The target is an RNA polymerase alpha subunit C-terminal domain-containing protein from Planctomycetota.

Target sequence: MALYRVLKSLTTGHQPGDIVSGDRFESRVLAALVKVRAISEVRPPPLSELPGWEARAEKLREIGVVTVRDFLEADDDKVRELFNYKRTSTVAKWKTEAEKWVRAGPGKSRK

Starting minibinder, our initial running best: SNEDFKFLFTVVLYLIPGDSDPEEVVEEVVRELSADMGISEEEQKELIERFLEIVKKLRKSNQ

Predicted starting complex, target first:
Amino acid sequence: MALYRVLKSLTTGHQPGDIVSGDRFESRVLAALVKVRAISEVRPPPLSELPGWEARAEKLREIGVVTVRDFLEADDDKVRELFNYKRTSTVAKWKTEAEKWVRAGPGKSRK
Amino acid sequence: SNEDFKFLFTVVLYLIPGDSDPEEVVEEVVRELSADMGISEEEQKELIERFLEIVKKLRKSNQ
Repeated sequence: MALYRVLKSLTTGHQPGDIVSGDRFESRVLAALVKVRAISEVRPPPLSELPGWEARAEKLREIGVVTVRDFLEADDDKVRELFNYKRTSTVAKWKTEAEKWVRAGPGKSRK
Repeated sequence: SNEDFKFLFTVVLYLIPGDSDPEEVVEEVVRELSADMGISEEEQKELIERFLEIVKKLRKSNQ
């Protein structure tokens, strides 16, 4: 389910900057809250926008992986083989890094 | 309709206890959402007035 950043204080107790799952809201209400700018969909960026990820993103595109969401859903073994690694531990670390970037927002990224 | 009223007010209630000016919230919710619901400008004005009256009573009881 898509994630949303809260833009205006909500009666649910959420404050601006908080992240909520769209599952918390009935679909019509969710659409309405987006339309009135009370929440905004957290759109996963293209991997190429992550600092230091340009080479990774270019190579991942070869297997149809373009966005952070695509990467988090990708098969670890497939990514490992693409980069010629023996173990998936590096891929798992990269997924953790990518997840932190999405949750922290565009202004705070790690290489 | 009665269902339109309930829907619009539900959205208002998600926002009104916050830091925002209630008049701005009510007007924004009604006007932004009514375009897709086929609600006339006269009905929009009527809904805004009714919602603000209710919100004013709710804020008074919270003080």

Every structure and binding effect here is computed, and none is measured.

We begin with V11L/L13S/P17R/L33W on the binder. V11 in helix 1 rests on target A32, and L33 in helix 2 lies against target A32, K35 and V36. L13 and loop residue P17 only graze target T11. Predicted binding is far down against the running best, and no reliable pose emerges. Larger side chains may crowd the surface around target A32, but we cannot single out a mutation.

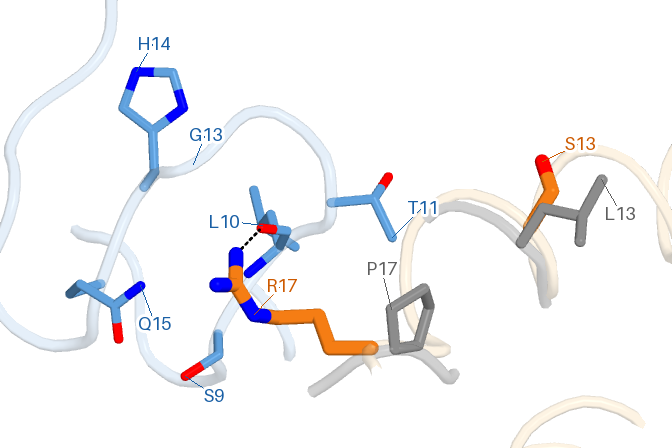
Binder P17R and L13S near target S9, L10 and T11, with old side chains gray, new ones orange and target residues blue. These views use one predicted model apiece and draw its polar contacts as dashes; a bond that most other predictions lack is treated as absent in the text.

Next is D4P/F7M/Y14G, all in helix 1. D4 brushes target R28, and F7 covers target R28, V29 and A32. Y14 makes a backbone hydrogen bond with target T11 and lies against target T12, F25 and V29. This variant seems to hurt predicted binding badly, and the model cannot place it with confidence. It gives up both aromatic rings, and proline and glycine may also unsettle the helix.

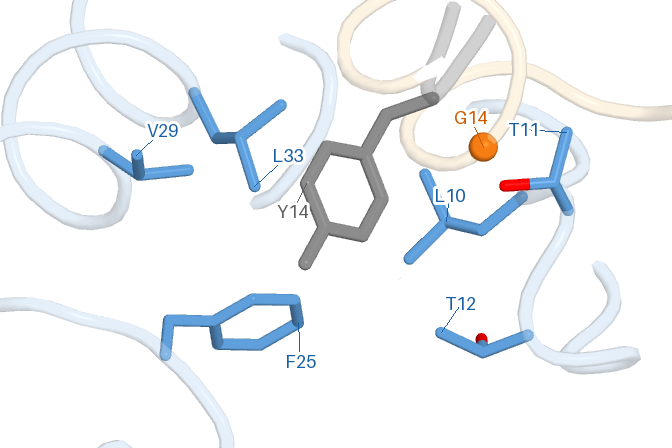
Binder Y14G, laid onto the earlier design's pose, near target T11, T12, F25 and V29.

Now take P17M alone, replacing the loop proline that skims target T11. In silico, affinity improves over the running best. M17 packs against target T11, so its longer, flexible side chain probably reaches surface that proline could not. We carry P17M forward.

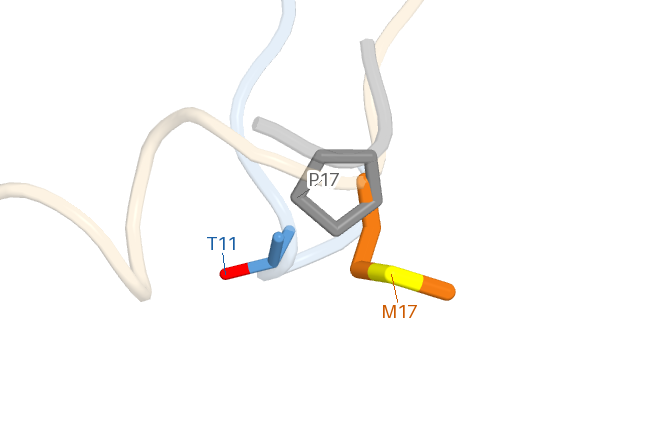
Binder P17M beside target T11.

E28K/L33E/D36S takes us to helix 2. Binder E28 and D36 form salt bridges with target K8 and K35, respectively, while L33 covers target A32, K35 and V36. The complex is likely far looser than with the running best, and its pose is uncertain. Removing the acidic partners of those lysines could be responsible, as could putting a charge on a greasy patch.

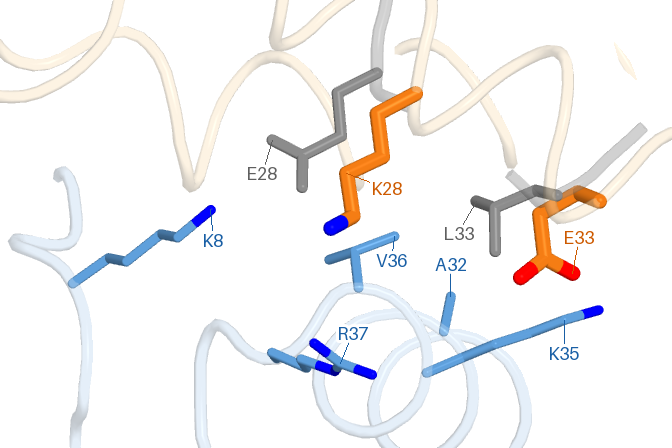
Binder L33E and E28K near target K8, A32, K35 and V36.

F7D/Y14N/I16H/M17N changes F7, over target R28, V29 and A32, and Y14, over target T12, F25 and V29. In the loop, I16 grazes target T11 and M17 rests on it. Predicted binding drops far below the running best, with no dependable pose. Every replacement is more polar, so the binder plausibly loses much of the nonpolar surface it buries against the target.

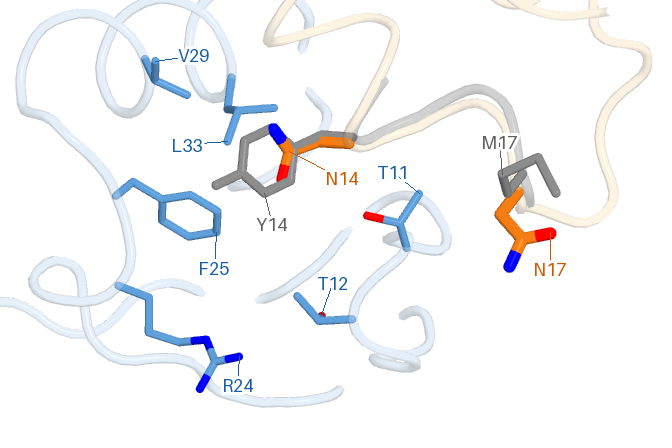
Binder Y14N and M17N near target T11, T12, F25 and V29.

Let's look at F7W by itself, at the ring covering target R28, V29 and A32. The computation suggests that it hurts binding severely. W7 still touches target R28 and A32 but loses V29. Being aromatic is apparently not enough here: the larger ring probably fits this spot less well than phenylalanine.

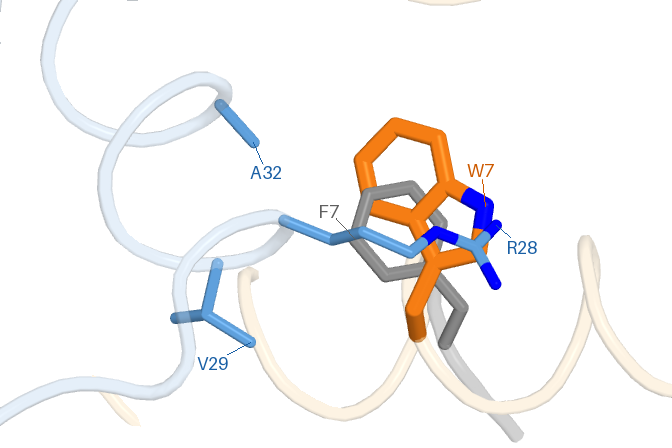
Binder F7W against target R28, V29 and A32.

In the running best, D4 now forms a salt bridge with target R28, Y14 holds target T11, T12, F25 and V29, and E32 skims target K35, V36 and R37. We try D4S/Y14M/E32R, and computed affinity declines. S4 loses the bridge, and binder V11 comes off target A32. M14 keeps a backbone bond to target T11 and touches target F25, V29 and L33, but leaves T12. R32 packs on target V36 and R37, putting like charges together. Both poorer packing and poorer charge matching may contribute.

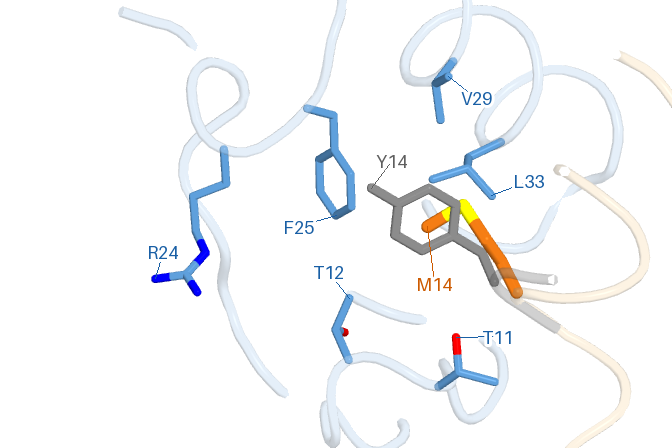
Binder Y14M near target T11, T12, F25, V29 and L33.

In K6R/E28H/L52T, only E28 has a steady contact, its salt bridge to target K8. K6 in helix 1 and L52 in helix 3 have none. The complex is likely tighter than with the running best. H28 hydrogen bonds to target K8 and to the backbone of target V36, while R6 and T52 stay off the target. That new backbone bond is a plausible source of the gain, though H28 is not tested alone. All three mutations go forward.

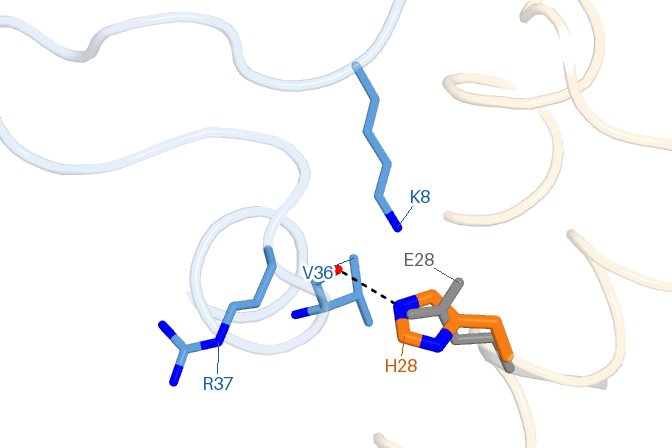
Binder E28H near target K8, V36 and R37.

D4G/Y14D/L15M/G18N alters D4, paired with target R28, and Y14, on target T11, T12, F25 and V29. It also changes L15, which leans on target A38, and G18, a loop residue with no lasting contact. Predicted binding is down sharply, and the model finds no convincing pose. An aspartate facing target F25 and V29 is a likely liability, as is the loss of the acid at position 4.

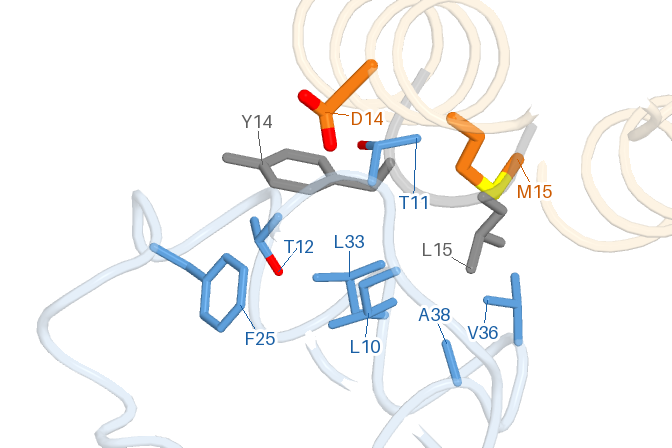
Binder Y14D and L15M, laid onto the earlier design's pose, near target T11, F25, V36 and A38.

Then comes N2D/V11I/G18P. V11 sits on target A32, while N2 and G18 have no stable partner. The variant seems neutral for predicted binding. I11 reaches target V29 as well as A32, and D2 and P18 make no steady contact. Binder E32 gains a salt bridge with target R37, but L15 stops packing on target A38. Gains and losses may cancel, and the running best stays.

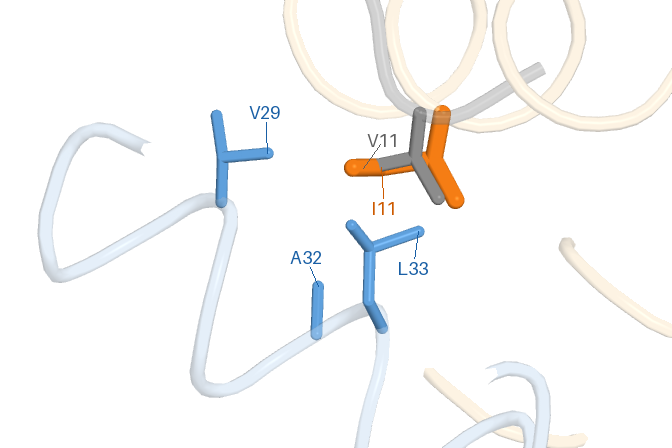
Binder V11I near target V29, A32 and L33.

T10K/V11I/G18E/K56R changes V11, on target A32, together with T10, which just reaches target V29. G18 and helix 3 residue K56 have no steady contact. In silico, affinity improves over the running best. K10 forms a salt bridge with target E26 and packs on V29, while E18 and R56 remain off the target. The changes around I11, E32 and L15 repeat those of the previous, neutral variant. That points to K10, whose carbon chain and charged tip both find partners, although it doesn't isolate it. We keep all four.

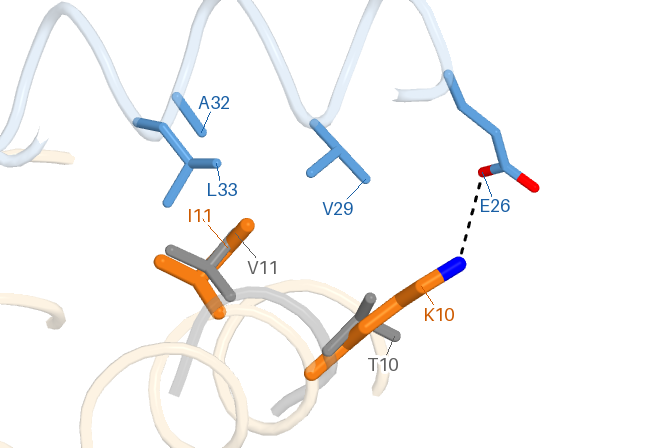
Binder V11I and T10K near target E26, V29 and A32.

I54D changes a helix 3 isoleucine with no steady target contact. The complex is likely looser than with the running best. D54 doesn't engage the target either, yet the pose shifts, and binder L8 replaces F7 on target R28, V29 and A32. Perhaps the isoleucine supports the binder's own fold, and a charge there disturbs how helix 1 is presented.

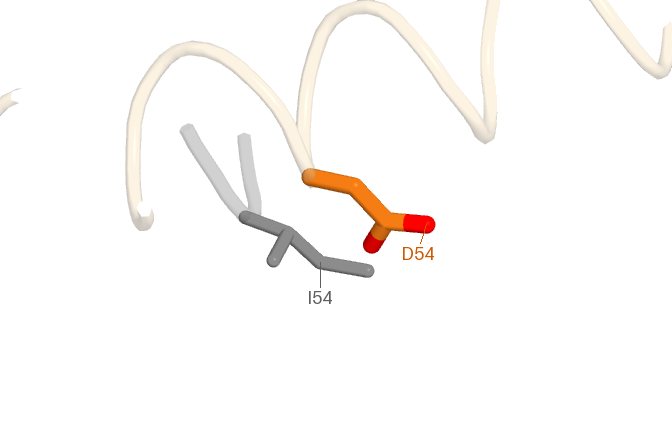
Binder I54D, with no target residue close enough to be drawn.

What about E32A, at the glutamate paired with target R37? Predicted binding is flat against the running best. The alanine gives up the salt bridge and settles on target V36. Either the bridge is worth little or the packing makes up for it. We stay with E32.

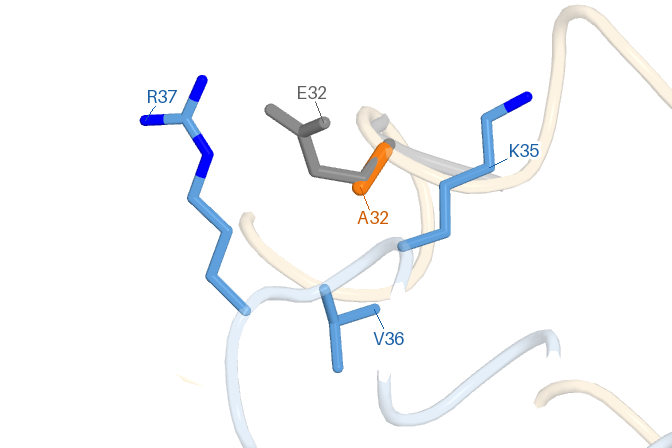
Binder E32A near target K35, V36 and R37.

K10L/I11M/L13Q/L15Q stays within helix 1. K10 engages target E26 and V29, I11 covers target V29 and A32, L13 hydrogen bonds to target T11 through backbone, and L15 lightly touches target residues including L10 and V36. The variant seems to hurt predicted binding. L10 on the binder loses the salt bridge and only brushes target V29. M11 adds target L33, Q13 keeps the hydrogen bond, and Q15 remains marginal. Losing the lysine is the most visible explanation.

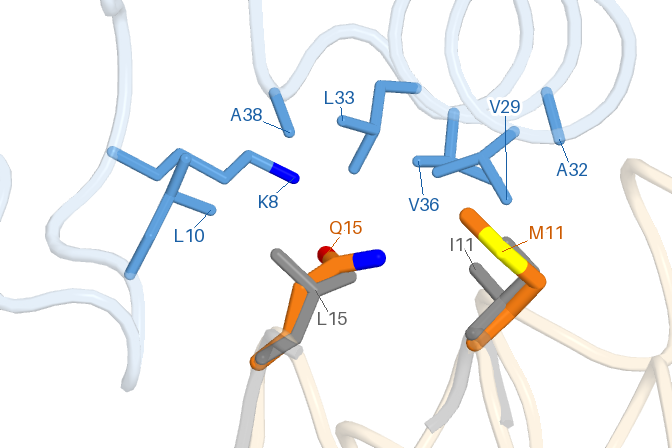
Binder I11M and L15Q near target L10, V29, A32, L33 and V36.

E32T/S34G/E46R again changes the partner of target R37, along with S34 in helix 2 and E46 in helix 3, neither steadily touching the target. Computed affinity is on par with the running best, which we retain. T32 trades the salt bridge for packing on target K35 and V36, perhaps an even exchange. G34 and R46 gain no contacts.

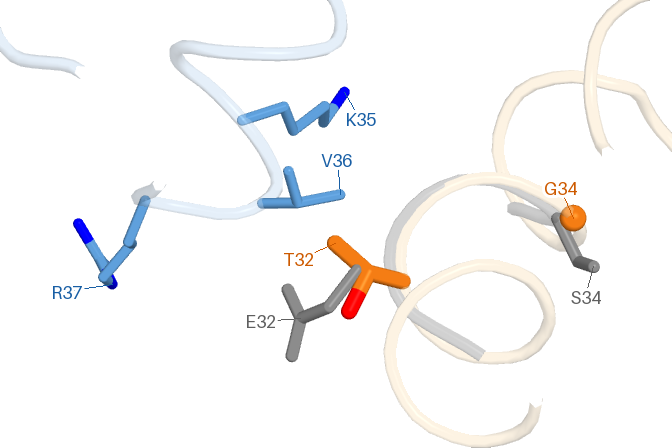
Binder E32T and S34G near target K35, V36 and R37.

Now E32T alone replaces that glutamate opposite target R37. The complex is likely no different from the running best, so we do not adopt it. T32 again lies on target K35 and V36. Together with the alanine result, this suggests that the salt bridge is dispensable.

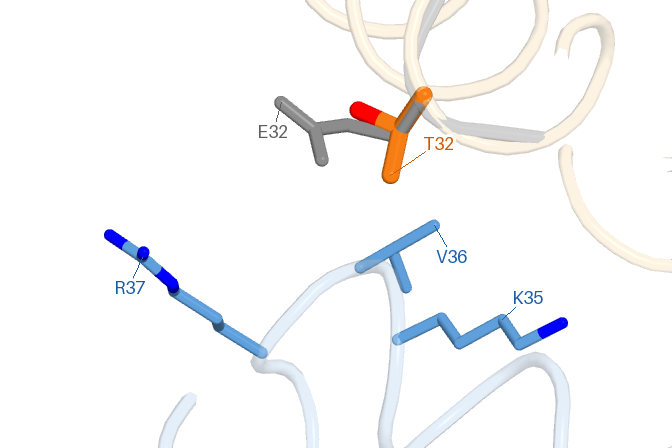
Binder E32T near target K35, V36 and R37.

K10N/H28Q/L33W changes K10, on target E26 and V29; H28, bonded to target K8 and V36; and L33, over target A32, K35 and V36. Predicted binding is far down against the running best. N10 has no lasting contact. Q28 keeps the hydrogen bonds but no longer packs on target V36, and W33 touches only target K35. Tryptophan may be too bulky to sit where leucine does, though the other losses could matter too.

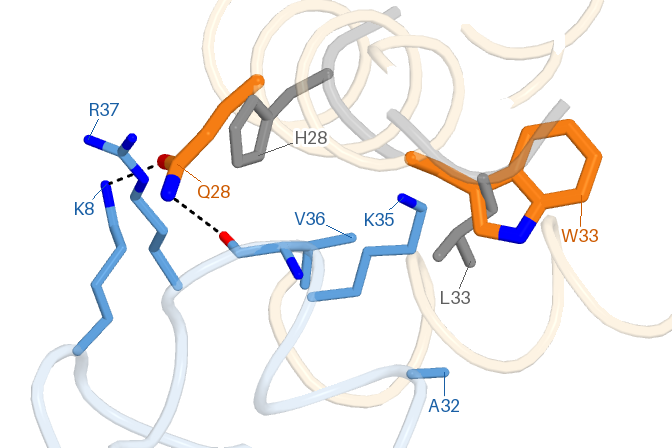
Binder H28Q and L33W near target K8, A32, K35 and V36.

D4E/I11V/Y14E changes D4, paired with target R28; I11, on target V29 and A32; and Y14, on target T11, T12, F25 and V29. The model suggests that this hurts binding greatly. E4 keeps the charge but loses the bridge, and V11 touches only target A32. E14 preserves the hydrogen bonds to target T11 but none of the packing, and binder L15 picks up target L33 and A38 without rescuing the variant. Backbone bonds probably cannot substitute for the tyrosine ring.

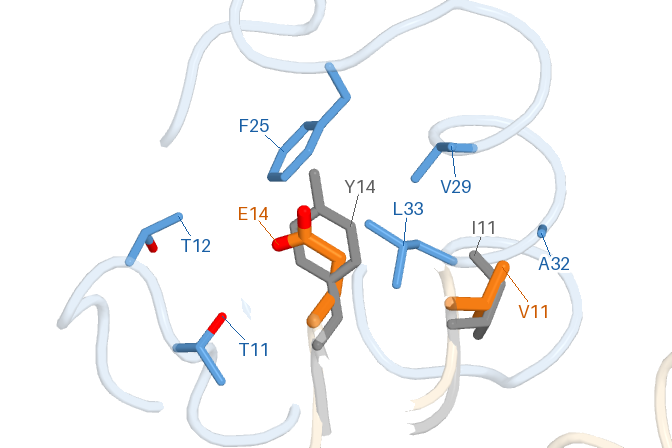
Binder Y14E and I11V near target T11, T12, F25, V29 and A32.

The overall best is therefore K6R/T10K/V11I/P17M/G18E/E28H/L52T/K56R. It is predicted to bind far better than the start, with a confidently modelled interface.

Final sequence: SNEDFRFLFKIVLYLIMEDSDPEEVVEHVVRELSADMGISEEEQKELIERFTEIVRKLRKSNQ

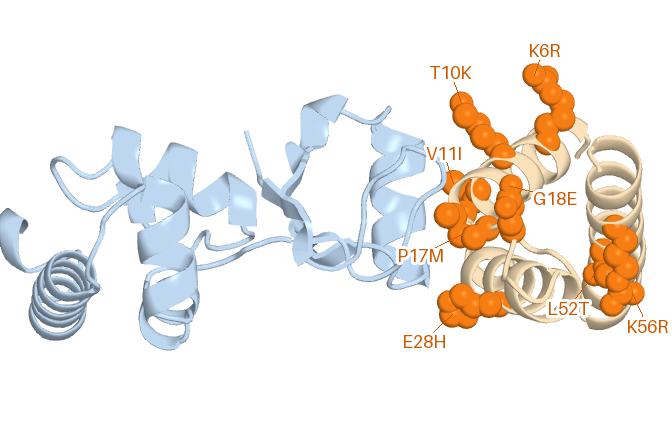
The whole final complex, with the target pale blue, the binder pale orange and side chains that differ from the start as orange spheres.

So what does this target want? The predictions favor well-fitted nonpolar side chains over its helix: phenylalanine at binder position 7 on target R28, V29 and A32, isoleucine or valine at 11, and leucine at 33 on target A32, K35 and V36. They favor tyrosine at 14, covering target T12, F25 and V29 while its backbone bonds to target T11. Methionine at 17 extends the packing along the target loop, reaching S9, L10 and T11 in the final model.

Around that core, they favor lysine at 10 for target E26, histidine at 28 for target K8 and V36, and aspartates at 4 and 36 for target R28 and K35, although the evidence comes from combined mutations. Position 32 accepts glutamate, alanine or threonine.

They argue against tryptophan at 7 and aspartate at 54, each tested alone. Less directly, they argue against tryptophan or glutamate at 33, arginine at 32 beside target R37, and giving up the ring at 14, especially for a small or polar residue.